Side-chain swaps in a nanobody against a bacterial selenoprotein B

This site on selenoprotein B of a bacterial glycine/betaine/sarcosine/D-proline reductase mixes greasy side chains with acidic and basic ones, spread over helix, strand and loop. A binder has to cover the nonpolar patches while accommodating charged neighbors that are costly to strip of water.

Target sequence: MALSRKCVPFTPFDRELAKSSIAIVTAGGVHMKEQEPFNIADELGDLTFRIIPPDVDSKNLMVTHHHYDHSDADHDINVVFPIDVLRDLVEEGFVGGVARKHVGYMGYTMQLKAMYEGTAPEIANEIDRGSRADAVVLTGG

Starting nanobody (VHH): QLQLVESGGGLVQAGGSMRLSCAASRNIRLYVMGWHRQAPGKQRELVAKILTDTTSYADSVKGRFTISRDNTKNTVYLQMNSLKVEDTAVYYCAAKPLSTGRKYWGQGTQVTVSS

The predicted pose of the binder on its target:
């Protein structure tokens, strides 16, 4: 997941979007304000992630990240975590639903093997478990 | 709640070796496990951390200390070789679940390196 950010992971999507539940997974360091911030002092990168509920107030989200310019996201989180856009699309009938779990993580790491074997599979498991997402939107920082 | 219990500390002469253990109350596979230390009058500092088979070390201990873990025993180890007087500190086990990043701490174990 994180390792293919420039080459966005793409599973061919052959289902109608109007019947699909969508999860957002962002590498942009997004978390709720009450959640533990990512550790930006670790130059090897933070390998953890945060689960974000589908009913989150977008104003309660913030970015903790040192490895990209997130000034636009600081003004409008939808740039990296388009939860309000997704809700609008569901309300308008273009998308079937907002999945039950979404994920923010800090996509920068020098520990690629740990990301590959630990963090990314567990993110995938959390999205699959209990969320019933039909598709995932991947965003970067 | 995850509980962490350190053991293996004590008195050792400079140049010697010591192995610390940290027993966790549950499976540690999905945690970033680590050792920190705090010398008298100093800030607590990261010594080593591990997730899966990937390890990271503070510069001051690289080449002398080795972190490892045994997921079947829910235990993390710190093998400390070529000990120096400046390694004297209370050593703390720490755990961060991948899904929250919230750090849990053990109570610490004293390591004293005499010259």
């Amino acid at each position: 997941m994180a390792l293919s950010r420039k080459c966005v992971p793409f599973t061919p999507f052959d289902r109608e979007l109007a019947k699909s539940s969508i999860a957002i997974v962002t590498a942009g360091g997004v978390h709720m304000k009450e959640q533990e911030p990512f550790n930006i002092a670790d130059e090897l990168g933070d390998l953890t992630f945060r689960i974000i509920p589908p009913d989150v107030d977008s104003k309660n989200l913030m970015v903790t990240h040192h490895h990209y310019d997130h000034s636009d996201a600081d003004h409008d989180i939808n740039v990296v975590f388009p939860i309000d856009v997704l809700r609008d699309l569901v309300e308008e009938g273009f998308v079937g639903g907002v999945a039950r779990k979404h994920v923010g993580y800090m996509g920068y790491t020098m520990q690629l093997k740990a990301m590959y074997e630990g963090t990314a599979p567990e993110i995938a498991n959390e999205i699959d478990r209990g969320s019933r997402a039909d598709a995932v939107v991947l965003t970067g920082g | 709640q995850l509980q962490l219990v350190e053991s293996g500390g004590g008195l050792v002469q400079a140049g010697g070796s010591m192995r610390l253990s940290c027993a966790a109350s549950r499976n540690i596979r999905l945690y970033v496990m680590g050792w920190h230390r705090q010398a008298p009058g100093k800030q607590r500092e990261l010594v080593a951390k591990i997730l899966t088979d990937t390890t990271s070390y503070a510069d001051s201990v690289k080449g002398r200390f080795t972190i490892s873990r045994d997921n079947t025993k829910n235990t993390v180890y710190l093998q400390m070789n070529s000990l120096k007087v400046e390694d004297t500190a209370v050593y703390y086990c720490a755990a961060k679940p991948l899904s929250t990043g919230r750090k849990y701490w053990g109570q610490g174990t004293q390591v004293t390196v005499s010259s």

All structures and binding outcomes here are computational estimates, and none has been measured. Numbering is sequential along each chain, and residues belong to the nanobody unless marked as the target's.

1. In CDR3, S99 rests against target F49, while G101 grazes target E36, T48 and R50. What do S99I and G101W do together?

Prediction: The pair is computed to be strongly unfavorable, and no reliable binding pose emerges. The loop may lack room for the added bulk, though either swap could be responsible.

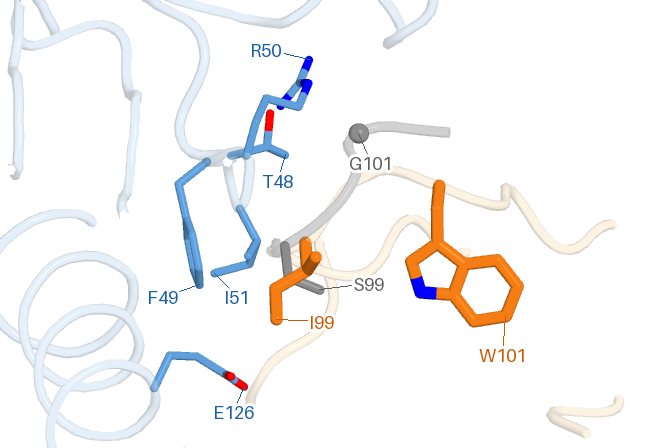
S99I and G101W near target T48, F49, R50, I51 and E126, with old side chains gray, new ones orange and target residues blue. These views use one predicted model apiece and draw its polar contacts as dashes; some don't hold up in repeat predictions, and the text doesn't count them.

2. V32 in CDR1 has no steady partner, K49 in CDR2 forms a salt bridge with target D42, and T100 in CDR3 makes a backbone hydrogen bond to target R50. How does a mutant with V32S, K49N and T100L fare?

Prediction: Predicted affinity decreases sharply. The modelled complex is too uncertain to reveal why.

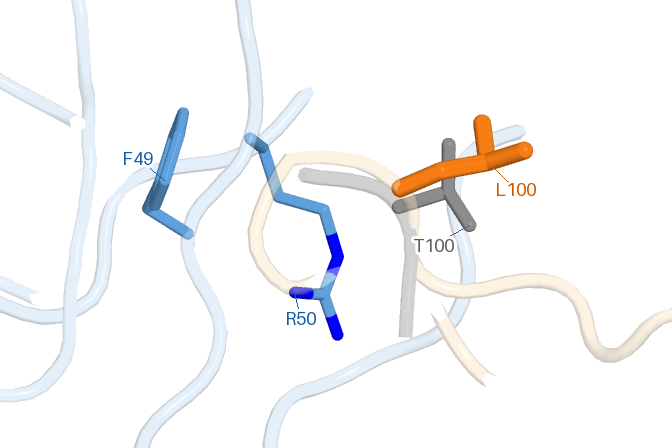
T100L beside target F49 and R50.

3. What if T100, with its backbone bond to target R50, loses just a methyl group through T100S?

Prediction: Predicted affinity is essentially unchanged, and threonine stays. Serine keeps that bond and adds one between its backbone and that of target F49, suggesting that the methyl contributes little.

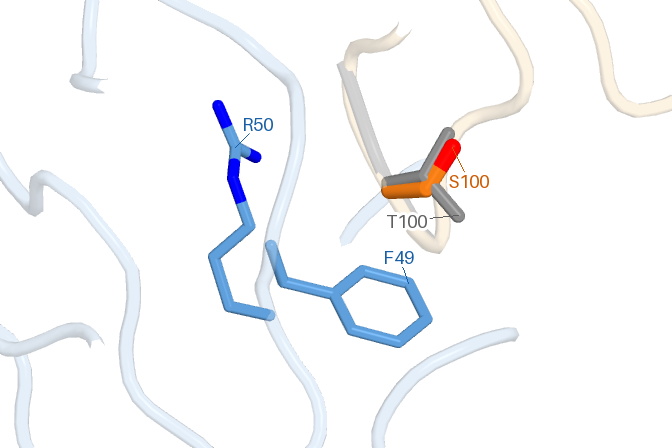
T100S with target F49 and R50.

4. L98 in CDR3 nestles against target L47, T48 and F49, and shares a main-chain hydrogen bond with the last. Does L98I matter?

Prediction: This swap is computed to be highly unfavorable, leaving no dependable pose. Isoleucine is similarly greasy but branches closer to the backbone, so shape probably matters here.

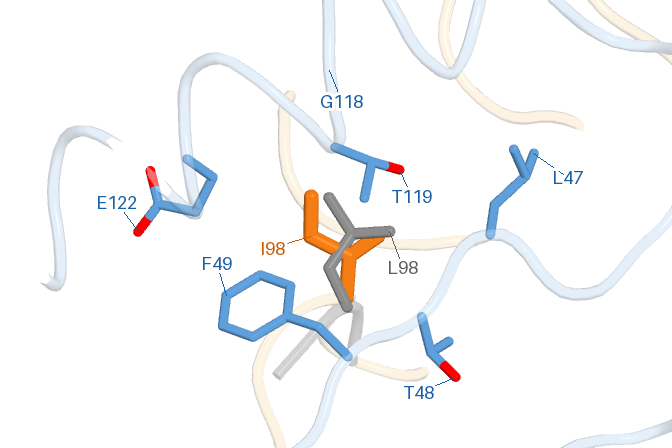
L98I among target L47, T48, F49, G118, T119 and E122.

5. S99 lies against target F49, and T100 bonds to target R50. What follows from S99V with T100F?

Prediction: Predicted affinity decreases. The nanobody cannot be placed with confidence, but two hydrophobic replacements may suit this stretch less than its small hydroxyl-bearing residues.

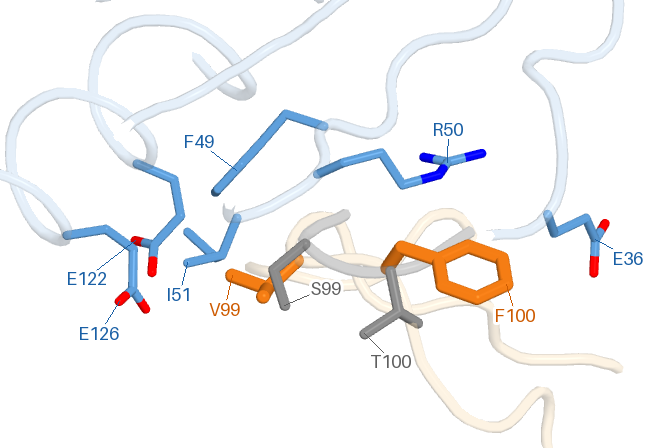
S99V and T100F near target E36, F49, R50, I51, E122 and E126.

6. V32 lacks a steady contact, K49 pairs with target D42, and S99 touches target F49. How do V32A, K49R and S99M perform?

Prediction: The combination is computed to be very unfavorable, even though arginine preserves the positive charge. Without a trustworthy pose, the cause stays open.

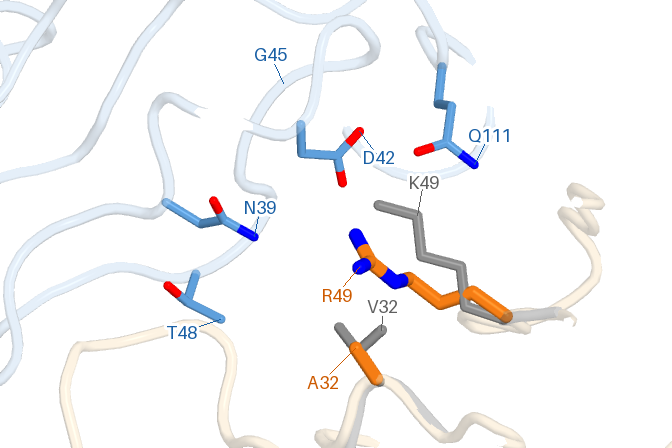
K49R and V32A laid onto the earlier design's pose, near target N39, D42, G45, T48 and Q111.

7. T55 in CDR2 brushes target Q111, while L98 covers target L47, T48 and F49. What happens with T55S and L98N?

Prediction: A large decrease in predicted affinity follows, with no reliable pose. Putting a polar amide in leucine's nonpolar setting is the likelier cause, though it is not tested alone.

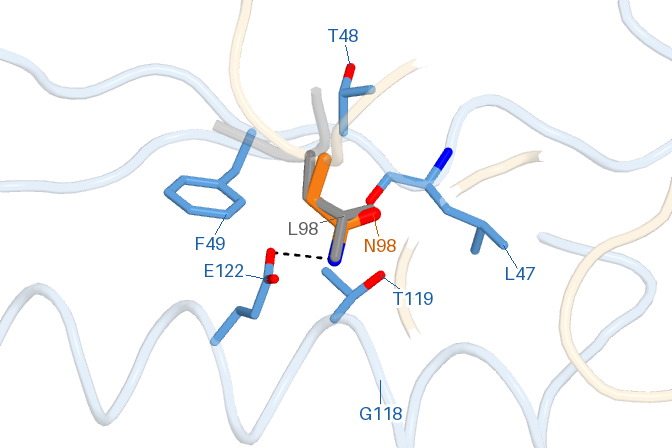
L98N among target L47, T48, F49, G118, T119 and E122.

8. S56 in CDR2 lightly touches target L44 and Q111. What is the effect of removing its hydroxyl with S56A?

Prediction: The swap is computed to be neutral, so the starting nanobody remains the best design so far. Alanine makes the same faint contacts, suggesting that the hydroxyl does little in this setting.

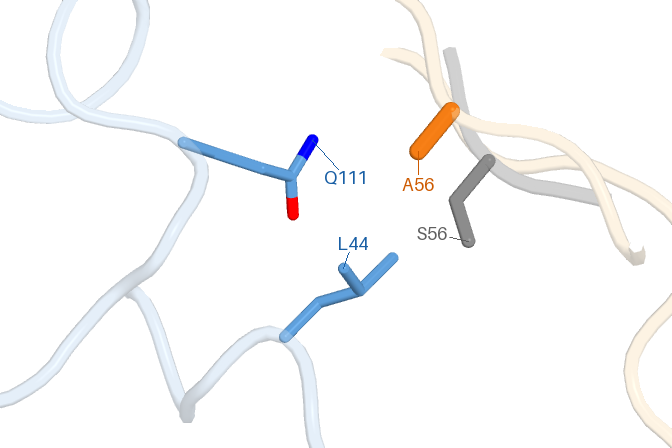
S56A beside target L44 and Q111.

9. T55 skims target Q111, and P97 in CDR3 skims target T48. How does T55S with P97Q compare?

Prediction: Predicted affinity increases, and both swaps are carried forward. S55 has no steady contact and Q97 still only skims target T48, but T100 gains a main-chain hydrogen bond with target F49. Removing proline's ring may let CDR3 settle better, although neither swap is isolated.

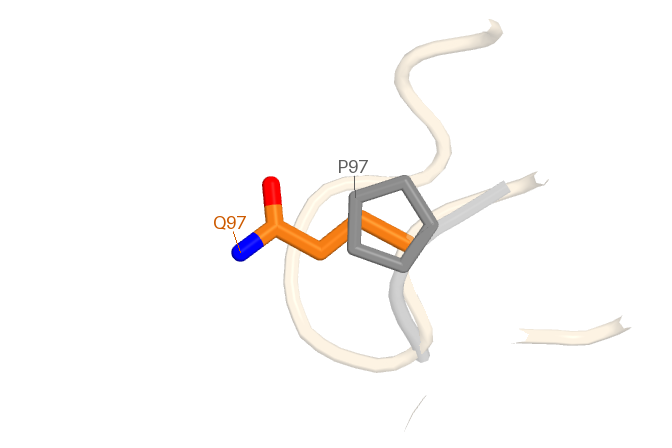
P97Q, with no target residue close enough to be drawn.

10. L30 in CDR1 leans on target E122, and S99 on target F49. What comes of L30G with S99R?

Prediction: Predicted affinity holds about level, and neither swap is kept. G30 nearly loses target E122, while L98 gains packing against target L47. R99 retains target F49 and forms a salt bridge with target E126, but approaches the positive target K101. Gains and losses may cancel.

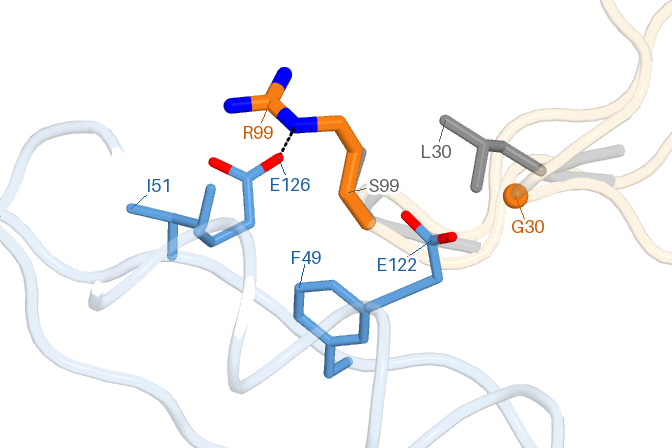
S99R and L30G with target F49, I51, E122 and E126.

11. L30 contacts target E122, while G101 grazes target E36, T48, F49 and R50. What about L30V with G101L?

Prediction: This mutant is computed to be strongly unfavorable. V30 keeps its contact, and L101 presses against target T48 and R50. Although CDR2 gains contacts, T100 loses its backbone bonds to target F49 and R50, and K96 in CDR3 switches its salt bridge from target D46 to target E36. The new leucine plausibly pushes CDR3 out of place.

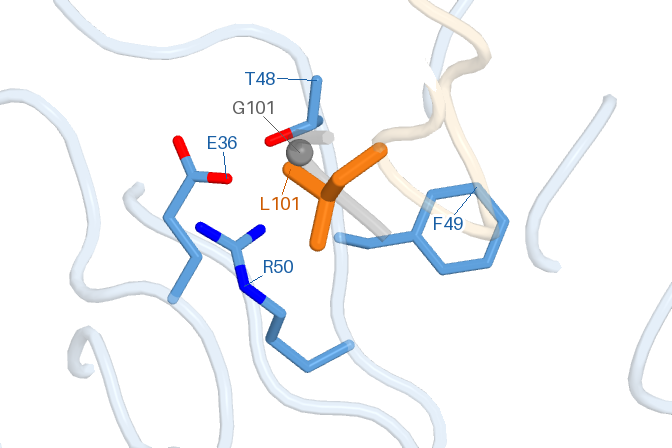
G101L beside target E36, T48, F49 and R50.

12. K49 forms a salt bridge with target D42, while K96 forms one with target D46 and touches target T48. How do K49S and K96R fare?

Prediction: The pair is computed to be favorable and gives the new best design so far. S49 gives up its bridge and just reaches target Q111. R96 keeps lysine's contacts, though near the positive target R50. The bridge to target D42 seems dispensable, but these contacts do not explain the gain.

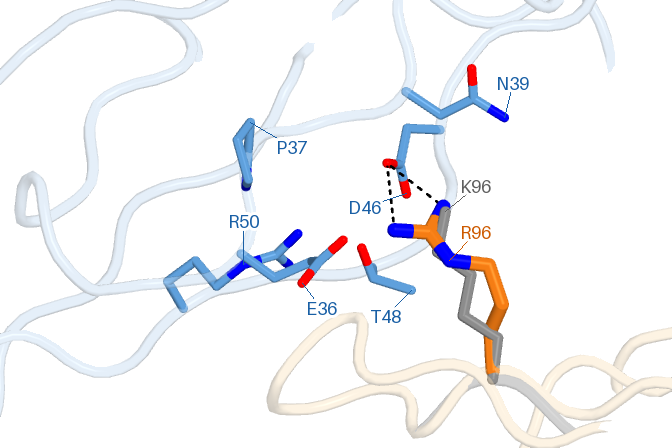
K96R near target E36, P37, N39, D46, T48 and R50.

13. T52 in CDR2 brushes target E117 and G118, and S56 now hydrogen-bonds to target Q111. R96 contacts target D46 and T48, close to target R50. What results from T52S, S56A and R96T?

Prediction: Predicted affinity increases, and all three swaps are kept. S52 makes the same light contacts, A56 packs against target Q111, and T96 only grazes target T48. Relief of repulsion from target R50 may outweigh the lost salt bridge, but the credit cannot be assigned.

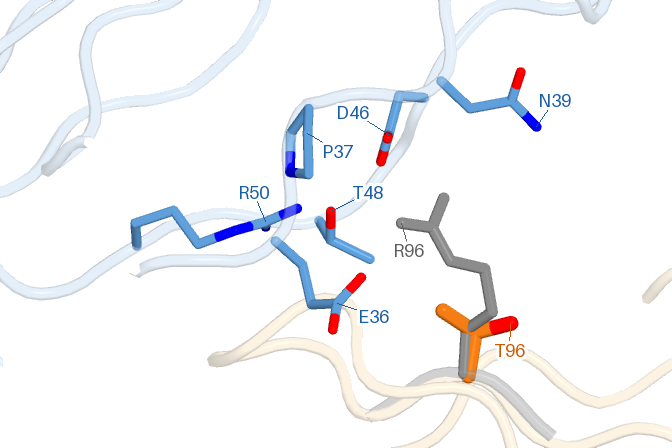
R96T near target E36, P37, N39, D46, T48 and R50.

14. T54 in CDR2 sits against K113 and A114 on a target helix. What does T54P do?

Prediction: The swap is computed to be favorable and is retained. P54 has no steady target contact, and L51 loses its packing against target L47. However, S55 now hydrogen-bonds to target Q111, and D53 forms a salt bridge with target K113 while nearing the like-charged target E117. Proline probably acts indirectly, by shaping the loop.

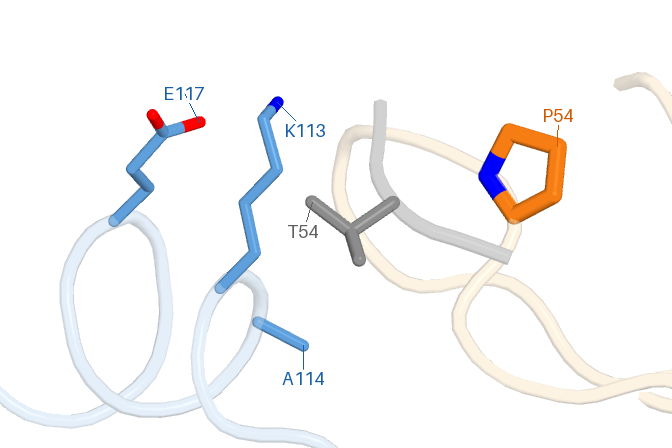
T54P beside target K113, A114 and E117.

15. L51 in CDR2 covers target A114 and G118, while G101 lightly touches target E36, T48 and R50. How does L51H with G101S compare?

Prediction: Predicted affinity decreases steeply, and the mutant is set aside. H51 keeps only target A114, S101 meets target T48, and S52 gains helix contacts. S49 loses a hydrogen bond to target Q111, and D53 its bridge to target K113. Polar histidine may fit this small nonpolar patch poorly, though losing glycine could also contribute.

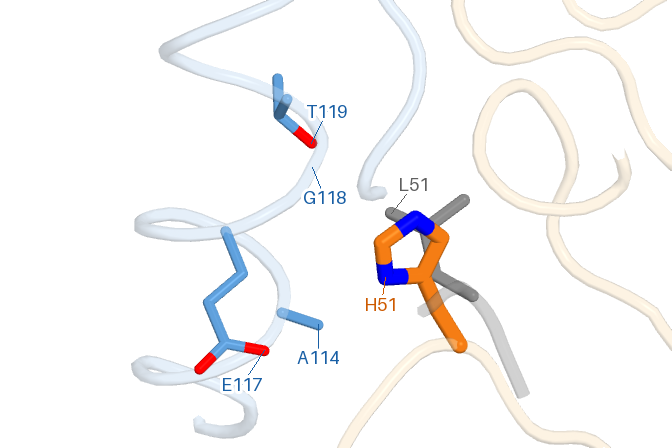
L51H with target A114, E117, G118 and T119.

16. L30 rests against target E122. What is the effect of L30E?

Prediction: The swap is computed to be unfavorable, so leucine stays. E30 puts a negative charge close to target E122, making repulsion the likely reason.

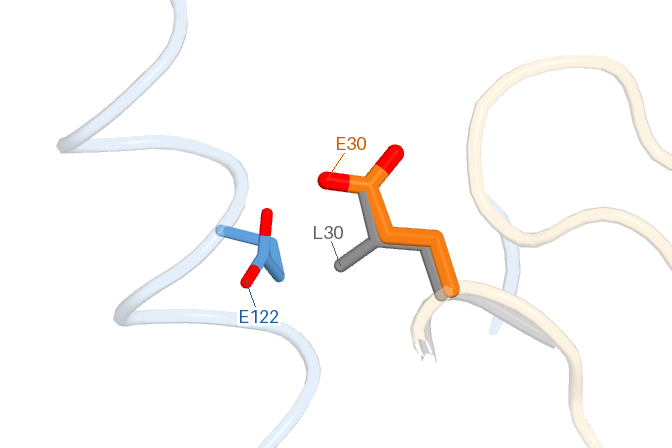
L30E beside target E122.

The best design overall is mutant 14, which differs from the start by K49S, T52S, T54P, T55S, S56A, K96T and P97Q. Its predicted affinity is far higher, and its interface is modelled with confidence.

Final sequence: QLQLVESGGGLVQAGGSMRLSCAASRNIRLYVMGWHRQAPGKQRELVASILSDPSAYADSVKGRFTISRDNTKNTVYLQMNSLKVEDTAVYYCAATQLSTGRKYWGQGTQVTVSS

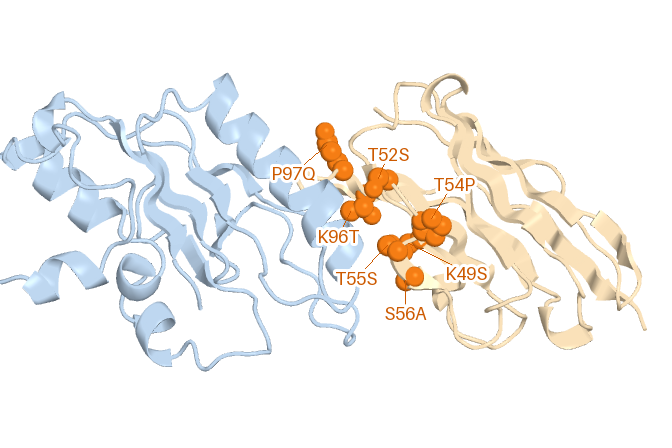
The whole final complex, with the target pale blue, the nanobody pale orange and side chains that differ from the start as orange spheres.

The predictions favor a CDR3 that lies along target F49 and R50, held by backbone hydrogen bonds from L98 and T100. Leucine is preferred at 98, where it packs against target F49 and E122, and threonine or serine suits 100. S99 adds contact with target F49. Glycine is the safest choice at 101, although its replacements all come with other swaps.

On the helical side, the favored design places nonpolar L51 over target A114 and G118, acidic D53 by target K113, and uncharged L30 against target E122, with proline at 54. Small residues S49, S55 and A56 gather around target Q111, and V32 meets target L47. The starting salt bridges from positions 49 and 96 appear unnecessary. The predictions argue against glutamate at 30 and isoleucine at 98 and, less certainly, against polar residues at 51 or 98 and bulky ones at 100 or 101.